Mutating an antibody against UPF0235 protein A2987_01395

The target is A2987_01395, a small protein of the UPF0235 family, and the binder is an antibody Fv.

Target sequence: MKIFVKVKPNSKEERLEKMDENNYSVWVKEKPREGRANLAAIKILAEHFGVSKSNVILLKGRTSKQKIFEIDKGIS

Starting antibody: VH: EVQLVESGGGLVQPGGSLRLSCAASGFTVKSYAMHWVRQAPGKGLEWVGAITARIRSTNYADSVKGRFTISADTSKNTAYLQMNSLRAEDTAVYYCARQDKKDKYSFLGYWGQGTLVTVSS VL: DIQMTQSPSSLSASVGDRVTITCRASQVINSWLAWYQQKPGKAPKLLIYAASTLQSGVPSRFSGSGSGTDFTLTISSLQPEDFATYYCQQLYNTPWTFGQGTKVEIK

Backbone model:
């Protein structure tokens, strides 16, 4: 399942908001550098979807606030 | 020892409101998704909704959206189900359950004993 | 929404019988399926997660199989304490729906 995520770095709190079926906003405490914000977003998305971090795959937007993730709930 | 204790059930008129509590011990509510599941008398299990308190994420079944709100107070280690605009079909035993994760899969590993909500004139 | 259909709705069997309960998802859920046992007046108890993995402390006579859309709970030799209602649940996507239940009665 592909989802579109707006990542908001430097937040005081970690938070997730569902905008619609495939669109989310995610607040992370981390700064937007060295992939730290991306790793924090992966953790939050994994918790929301009830999957492991390895099932949350960043497809596009590594250096952009607008990102595309795949939520992979695999065959096994 | 993990325990979940629901409370706050009772008799309420249609259109009324009621707040259920799920007091947790043996773990921190902030660290686990918490679920509400209901069972009408003589009927099967129906998922109501869930909260992940750490990230303020909630999800609801369509049958309760706009009427029910799930929240948590991490300082009291307690999850809540606020039920508004109650209808006769909301009559059920309400369980809270903890979502566990093992081998990359999720499931409802621990359940409370339930609290009965009766919506009747 | 993903619908879960259990079959049969009820059954009667003798102690020692092999009992098979099926659960079918309306779409592919891979192995995101759990089985629960519920005795009258009690909360549900987890038996199996990930379609086939037995929860700790659950007797080995219980087993689960399947992936995709078709799943089976098997009790290899029914015991008197297995009188209960059994539910499957998918945790693939919200809402995390349950099957309607299968009541097992000891004949």
């Amino acid at each position: 399942m592909k989802i579109f995520v707006k990542v908001k770095p430097n937040s005081k709190e970690e938070r997730l908001e569902k905008m619609d079926e495939n669109n989310y906003s995610v607040w992370v405490k981390e700064k937007p550098r060295e992939g730290r914000a991306n790793l924090a977003a992966i953790k939050i998305l994994a918790e929301h979807f009830g999957v492991s971090k390895s099932n949350v795959i960043l497809l596009k937007g590594r250096t952009s606030k607008q990102k595309i993730f795949e939520i992979d709930k695999g065959i096994s | 020892e993990v325990q979940l204790v629901e409370s706050g059930g009772g008799l309420v008129q249609p259109g009324g409101s009621l707040r259920l509590s799920c007091a947790a011990s043996g773990f921190t509510v902030k660290s686990y998704a918490m679920h509400w599941v209901r069972q009408a008398p003589g009927k099967g299990l129906e998922w109501v909704g869930a909260i992940t308190a750490r990230i303020r994420s909630t999800n609801y079944a369509d049958s309760v959206k706009g009427r029910f709100t799930i929240s948590a107070d991490t300082s009291k280690n307690t999850a809540y189900l606020q039920m508004n605009s109650l209808r006769a079909e909301d009559t059920a035993v309400y369980y809270c359950a903890r979502q566990d994760k093992k081998d990359k899969y999720s499931f409802l590993g621990y359940w409370g004993q339930g609290t009965l909500v009766t919506v009747s004139s | 929404d993903i619908q879960m259909t259990q079959s049969p709705s009820s059954l009667s069997a003798s102690v020692g019988d092999r009992v098979t309960i099926t659960c079918r998802a309306s779409q592919v859920i891979n192995s995101w399926l759990a089985w629960y046992q519920q005795k009258p007046g009690k909360a549900p108890k987890l038996l199996i997660y990930a379609a086939s993995t037995l929860q700790s402390g659950v007797p080995s006579r219980f087993s689960g199989s399947g992936s995709g859309t078709d799943f089976t709970l098997t009790i290899s030799s029914l015991q008197p304490e297995d009188f209960a209602t059994y539910y499957c649940q998918q945790l693939y996507n919200t809402p995390w729906t349950f099957g309607q239940g299968t009541k097992v009665e000891i004949k």

The site spans a strand (R15, L16, K18), helical residues (K43, I44, E47, H48, S54, N55) and loops (E13, E14, G50 to S52, K73 to I75). Target residues carry no prefix, while H: and L: mark the antibody's heavy and light chains, each numbered sequentially. At the start, CDR-H2 meets the strand and the helix around E47, CDR-H3 lies by G50 and V51, and the light chain covers K73 to I75.

All structures and binding effects here come from computation, not experiment. Each mutant is built on, and compared with, the best design so far: the incumbent.

1. Q: Would L:I29R + L:S31R + L:Y92A be considered an affinity-maturing change? A: Yes, predicted affinity matures, and this becomes the incumbent. In CDR-L1, L:R29 now brushes I75, while L:R31 gives up the serine's faint touch there. In CDR-L3, L:A92 loses the tyrosine's packing on K73 but keeps the backbone hydrogen bond, which needs no ring. L:V28 takes over packing on I75 from L:N30, which also loses its bond to the K73 backbone. No single mutation can be credited.

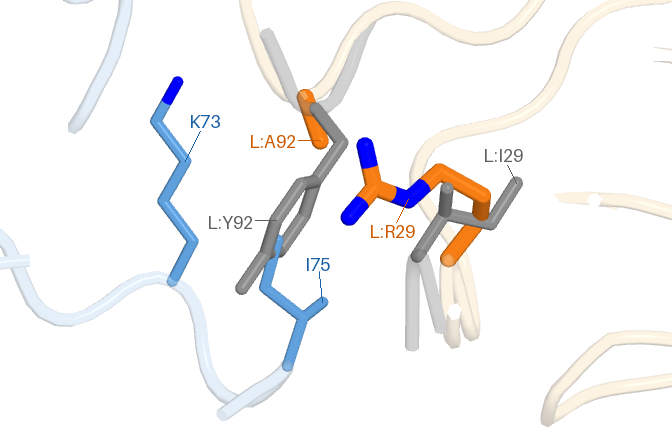
L:Y92A and L:I29R near target K73 and I75, with old side chains gray, new ones orange and target residues blue. Throughout, dashed lines are the polar contacts of just the one model drawn; some don't hold up in repeat predictions, and the text doesn't count them.

2. Q: Does the H:N59Y + L:V28H variant lose affinity for the target? A: Yes, predicted affinity falls sharply, and no reliable complex emerges. In the incumbent, H:N59 of CDR-H2 grazes K18 and H48, and L:V28 of CDR-L1 rests against I75. Both replacements bring larger rings, so crowding is plausible, but this pair cannot tell us where.

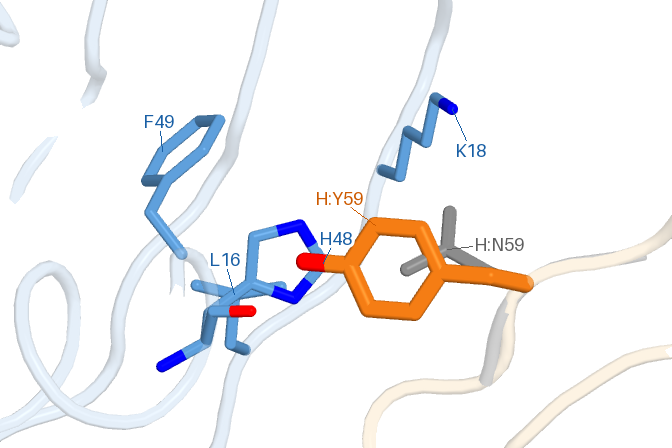
H:N59Y overlaid on the incumbent's pose, with target L16, K18, H48 and F49.

3. Q: H:T52V + H:S57L + L:A92Y: good idea or bad idea for binding? A: Bad idea by the prediction; binding drops steeply and the pose is uncertain. H:T52 only skims E47, but H:S57 makes a hydrogen bond to H48 that a leucine side chain cannot. That is one possible cause among three mutations. L:A92Y merely restores the starting tyrosine beside K73.

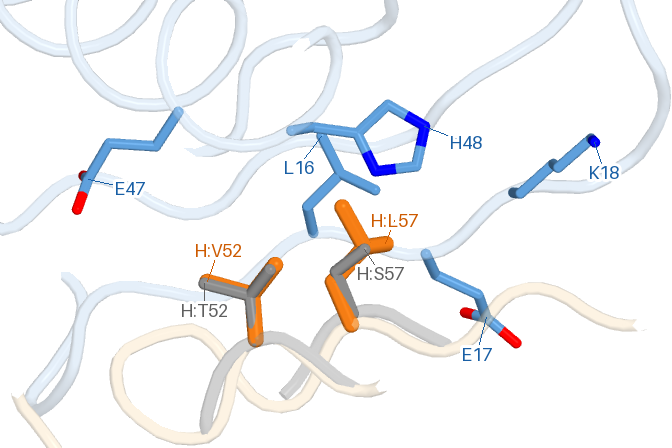
H:S57L and H:T52V overlaid on the incumbent's pose, with target L16, E17, K18, E47 and H48.

4. Q: What happens to binding when the antibody carries H:R54S + L:W32F + L:A92F? A: It is predicted to deteriorate badly, with no trustworthy pose. H:R54 in CDR-H2 forms salt bridges with E14 and E47, which serine cannot replace. L:W32 in CDR-L1 lies against V51 and K73 and bonds to the K73 backbone; phenylalanine is smaller and lacks the ring NH. L:A92F also adds bulk by K73, so the blame stays undivided.

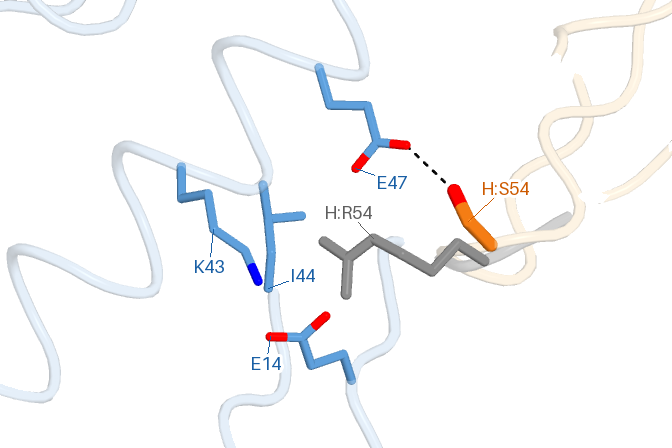
H:R54S with target E14, K43, I44 and E47.

5. Q: So if I introduce H:R54S + H:R56H + H:S106N, does binding go down? A: Yes, computed binding drops a long way. H:S54 loses both salt bridges and only grazes E14. H:H56 gives up the bridge to E13, though it hydrogen-bonds to R15 and no longer repels it. In CDR-H3, H:N106 loses a light touch on G50. The antibody shifts, and L:W32 lets go of V51 and the K73 backbone. The new hydrogen bonds seem a poor trade for the lost charge pairs.

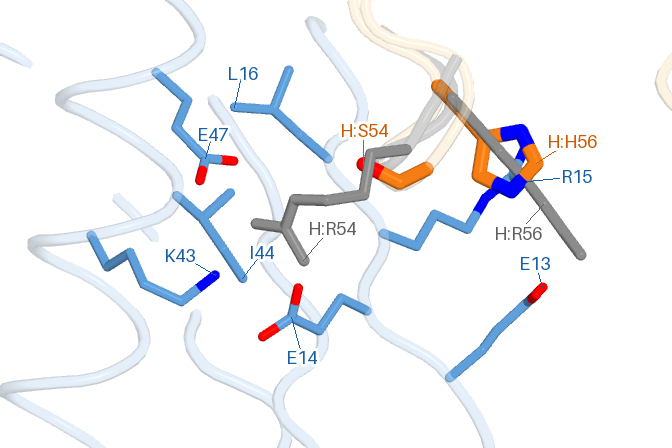
H:R56H and H:R54S with target E13 to L16, K43, I44 and E47.

6. Q: Would L:A92S count as affinity maturation? A: No, it erodes predicted affinity. Alanine and serine make the same backbone hydrogen bond to K73, so the contacts don't explain the loss. Perhaps the added hydroxyl is partly buried without a partner.

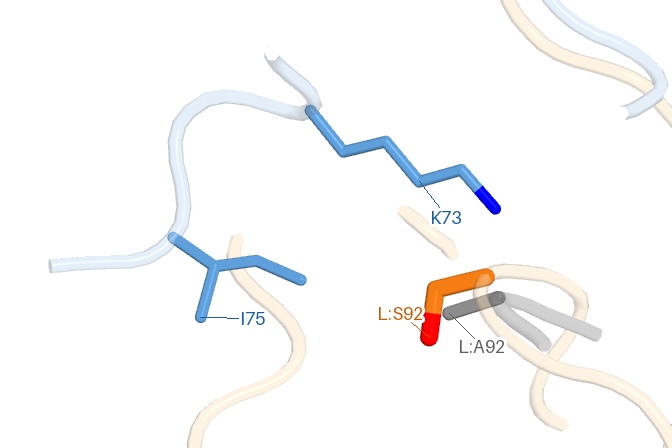
L:A92S with target K73 and I75.

7. Q: Does the H:N59K variant lose affinity? A: Yes, the predicted loss is large. Where asparagine hardly reaches K18 and H48, lysine bonds to the E47 backbone and leans on H48. But the antibody moves: despite new bonds to the F49 and S76 backbones, it loses packing of H:I55 on H48 and L:W32 on V51, plus the L:N30 bond to G74. A long side chain here may win local contacts at the expense of the wider fit.

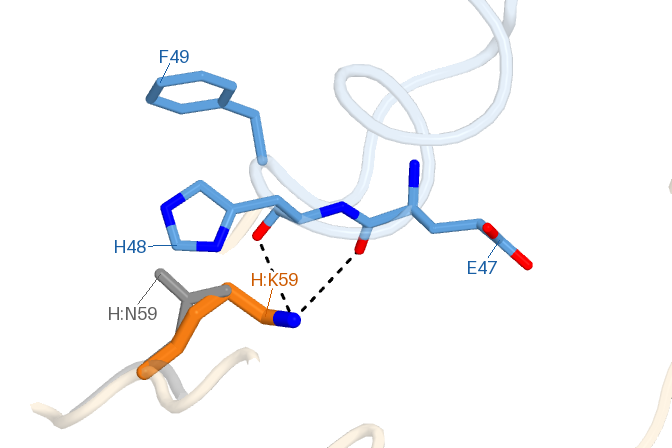
H:N59K with target E47, H48 and F49, the incumbent overlaid on the new pose.

8. Q: H:T52I + L:V28H: good idea or bad? A: Good idea; predicted affinity rises, and both mutations join the incumbent. H:I52 packs against E47, which threonine only skimmed, plausibly using the carbon stretch of the glutamate side chain. L:H28 trades valine's packing on I75 for light touches on G74 and I75. The pose adjusts, with H:I55 moving from H48 to E14, H:S57 and H:N59 closing on H48, and L:W32 leaving V51. Neither mutation is isolated, but since L:V28H is tolerated here, H:N59Y becomes the likelier culprit in mutant 2.

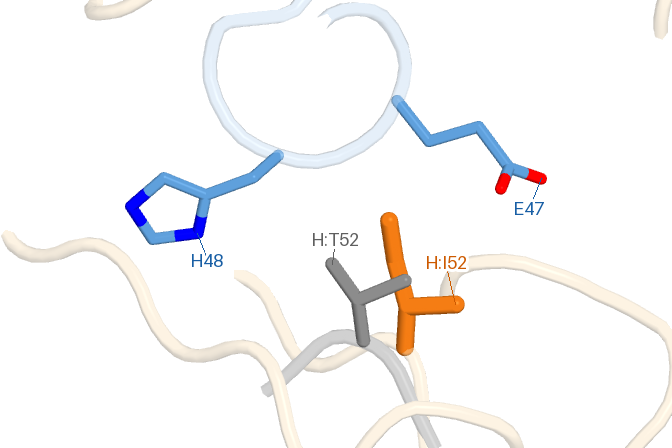
H:T52I with target E47 and H48.

9. Q: What happens to binding with H:S57T + H:T58S + L:R29S? A: It probably deteriorates, according to the prediction. H:T57 sits against L16, abandoning the serine's hydrogen bond and packing with H48, and H:S58 loses a slight touch on the same histidine. L:S29 drops the bond that L:R29 makes to the K73 backbone in the incumbent. The pose shifts too, taking H:I52 off E47. Either lost hydrogen bond could matter.

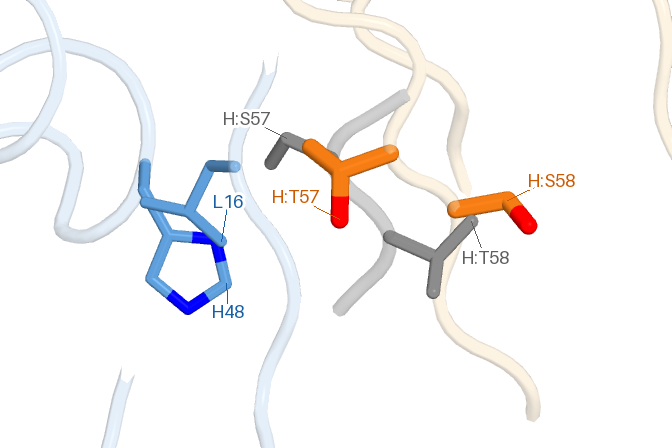
H:S57T and H:T58S with target L16 and H48.

10. Q: If I introduce H:R54S alone, does binding go down? A: Yes, modelled binding drops heavily. Arginine pairs with both E14 and E47, whereas the short, neutral serine just brushes E14. With no other contact changing, those salt bridges look central, and their loss could be enough to account for mutants 4 and 5.

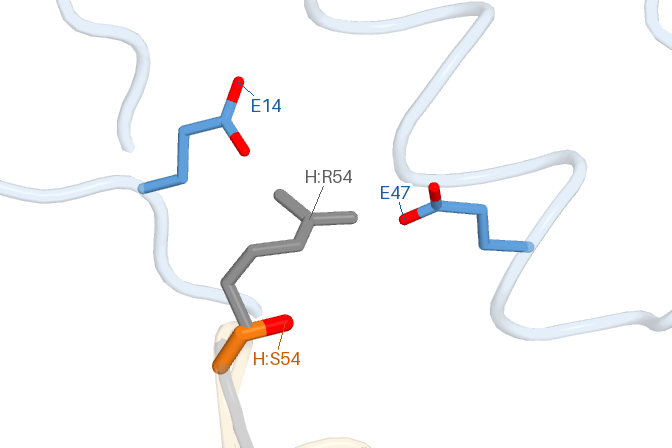
H:R54S with target E14 and E47.

11. Q: Would L:W96R be an affinity-maturing change? A: No, predicted affinity erodes. The CDR-L3 tryptophan lies against G50, where the absence of a side chain suits a flat ring. Arginine gives that up and puts a positive charge near K73, so both lost packing and repulsion may contribute. The pose moves, breaking the backbone-directed bonds from H:N59 to H48 and L:R29 to K73 while forming others to V51 and G74.

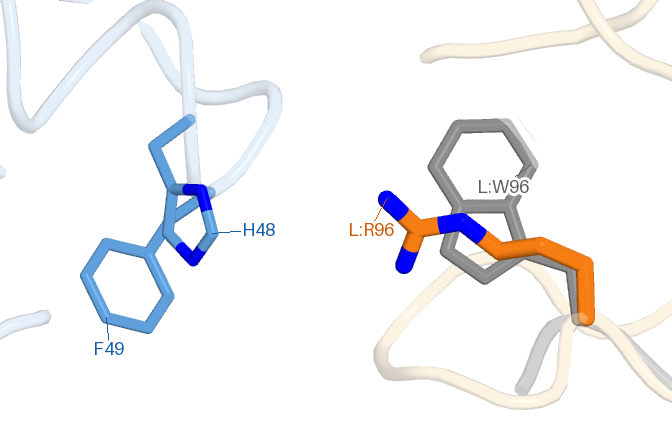
L:W96R with target H48 and F49, the incumbent overlaid on the new pose.

12. Q: Does the H:R54Y + H:I55V variant lose affinity? A: Yes, a great deal in the prediction, which finds no convincing complex. Tyrosine has length but no positive charge for E14 and E47. H:I55 packs against E14 and I44 and pairs backbone to backbone with L16; valine could keep that pairing but offers less surface. Given mutant 10, the missing arginine is the main suspect.

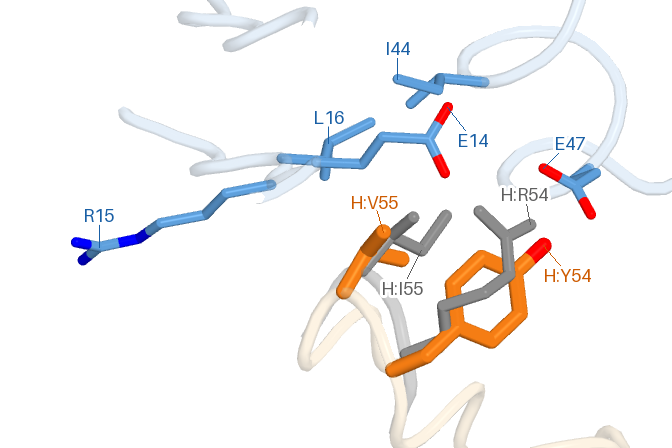
H:I55V and H:R54Y overlaid on the incumbent's pose, with target E14 to L16, I44 and E47.

13. Q: H:R56D: good idea or bad for binding? A: Bad idea; predicted binding plunges, and the pose cannot be trusted. In the incumbent, H:R56 lies against R15 despite their like charges, so an acid might seem a natural fit. But E13, its salt-bridge partner in earlier designs, and E14 are both nearby. Aspartate may be repelled by them, and may be too short to lie along R15.

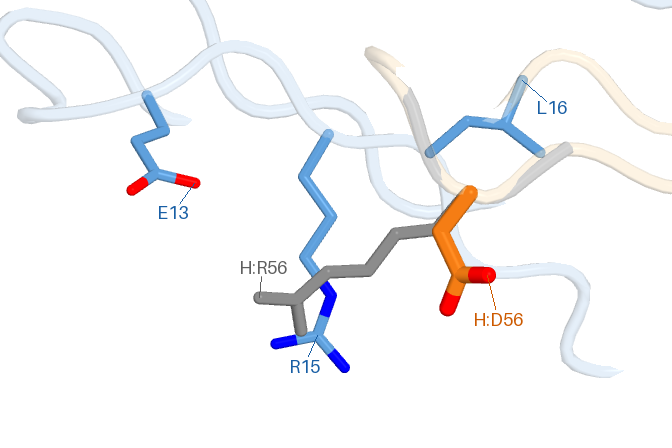
H:R56D overlaid on the incumbent's pose, with target E13, R15 and L16.

14. Q: What happens to binding when the antibody carries L:R29E? A: It is expected to deteriorate. Arginine can donate a hydrogen bond to the K73 backbone, which glutamate cannot, and L:E29 finds no lasting contact even with that lysine nearby. New packing of L:H28 on I75 apparently does not compensate.

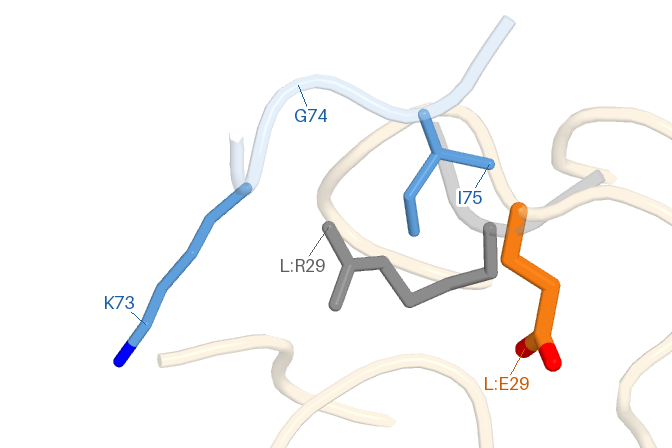
L:R29E with target K73, G74 and I75.

15. Q: So if I introduce L:R29S, does binding go down? A: Yes, computed binding drops. Serine also loses the bond to the K73 backbone, probably for lack of reach. Since a neutral replacement falls short as well as an acidic one, arginine's length and hydrogen bond look like the useful features. This may explain part of mutant 9.

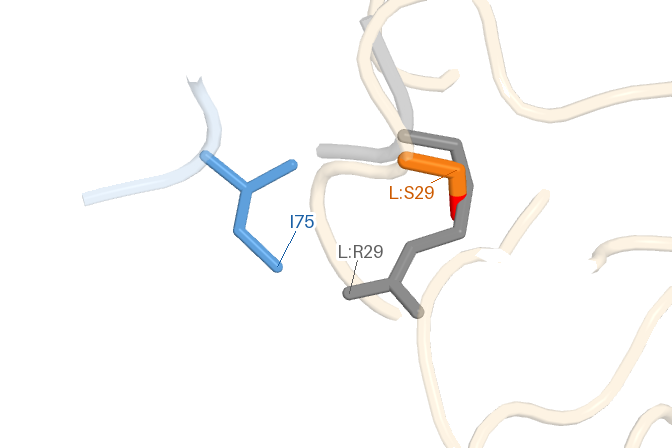
L:R29S with target I75, the incumbent overlaid on the new pose.

16. Q: Would H:K101L be considered affinity maturation? A: Yes, it matures predicted affinity and enters the incumbent. This CDR-H3 lysine contacts V51 in the starting design but has no stable partner by now. Leucine packs against V51, a hydrophobic pairing that likely avoids the cost of stripping water from a charge. As the pose adjusts, H:I52 and H:I55 settle on H48 and H:S106 bonds to the G50 backbone, while H:I55 leaves E14 and H:S57 and H:N59 loosen their hold on H48.

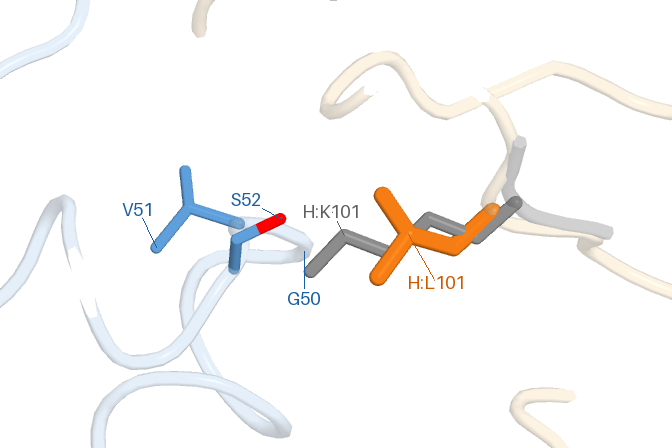
H:K101L with target G50, V51 and S52, the previous incumbent overlaid on the new pose.

17. Q: Does the H:R54L variant lose affinity? A: Yes, predicted affinity collapses, and no dependable pose remains. Leucine removes a like charge near K43, but it cannot form salt bridges with E14 and E47. Serine, tyrosine and leucine differ widely in size and polarity, and the positive charge they all lack is the likely common cause.

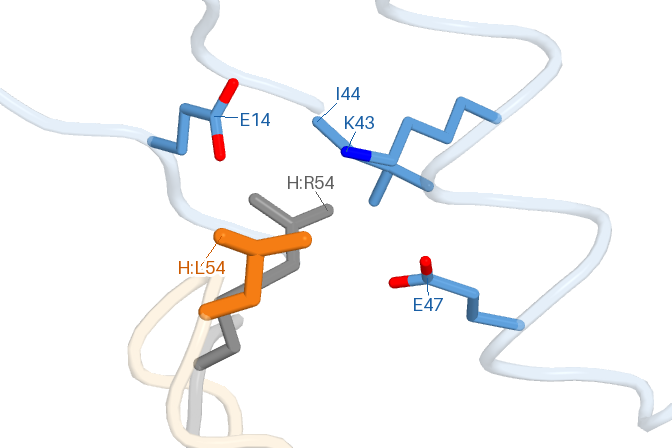
H:R54L with target E14, K43, I44 and E47.

The best design overall is mutant 16, which carries H:T52I + H:K101L + L:V28H + L:I29R + L:S31R + L:Y92A. It is predicted to bind far better than the starting antibody, with a confidently modelled interface.

Final antibody: VH: EVQLVESGGGLVQPGGSLRLSCAASGFTVKSYAMHWVRQAPGKGLEWVGAIIARIRSTNYADSVKGRFTISADTSKNTAYLQMNSLRAEDTAVYYCARQDLKDKYSFLGYWGQGTLVTVSS VL: DIQMTQSPSSLSASVGDRVTITCRASQHRNRWLAWYQQKPGKAPKLLIYAASTLQSGVPSRFSGSGSGTDFTLTISSLQPEDFATYYCQQLANTPWTFGQGTKVEIK

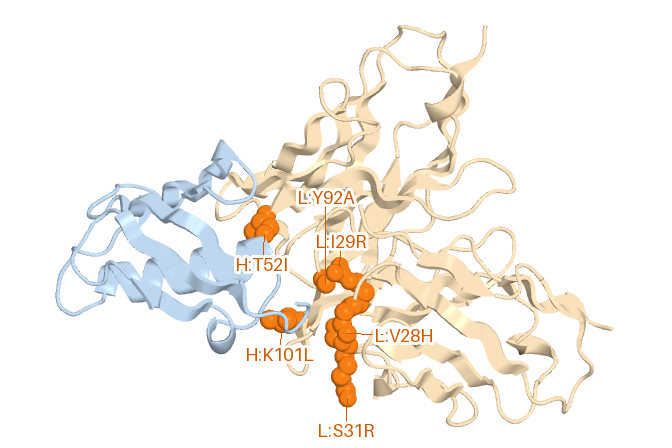
The whole final complex, with the target pale blue, the antibody pale orange and side chains that differ from the start as orange spheres.

So what does this target want? Above all, the predictions favor arginine at H:54, bridging E14 and E47, and arginine at H:56, which pairs with E13 in the final design. Both are worth keeping despite the positive K43 and R15 nearby. Around them, the favored design sets H:I52 against H48 and H:I55 against I44 and H48, with the H:I55 backbone paired to L16 and a small, polar H:S57 bonding to H48.

At G50 and V51, the predictions favor hydrophobic side chains, leucine at H:101 and tryptophan at L:96, with H:S106 bonding to the G50 backbone. The K73 to I75 loop is held largely through its backbone, by L:N30, L:W32 and L:A92, and L:W32 also covers V51 and K73. Arginine at L:29 beats serine and glutamate, although its bond to K73 is not a feature of the final pose.

The predictions argue against removing the charge at H:54, putting an acid at H:56, placing lysine or probably tyrosine at H:59, bringing arginine near K73 from L:96, and swapping alanine for serine at L:92.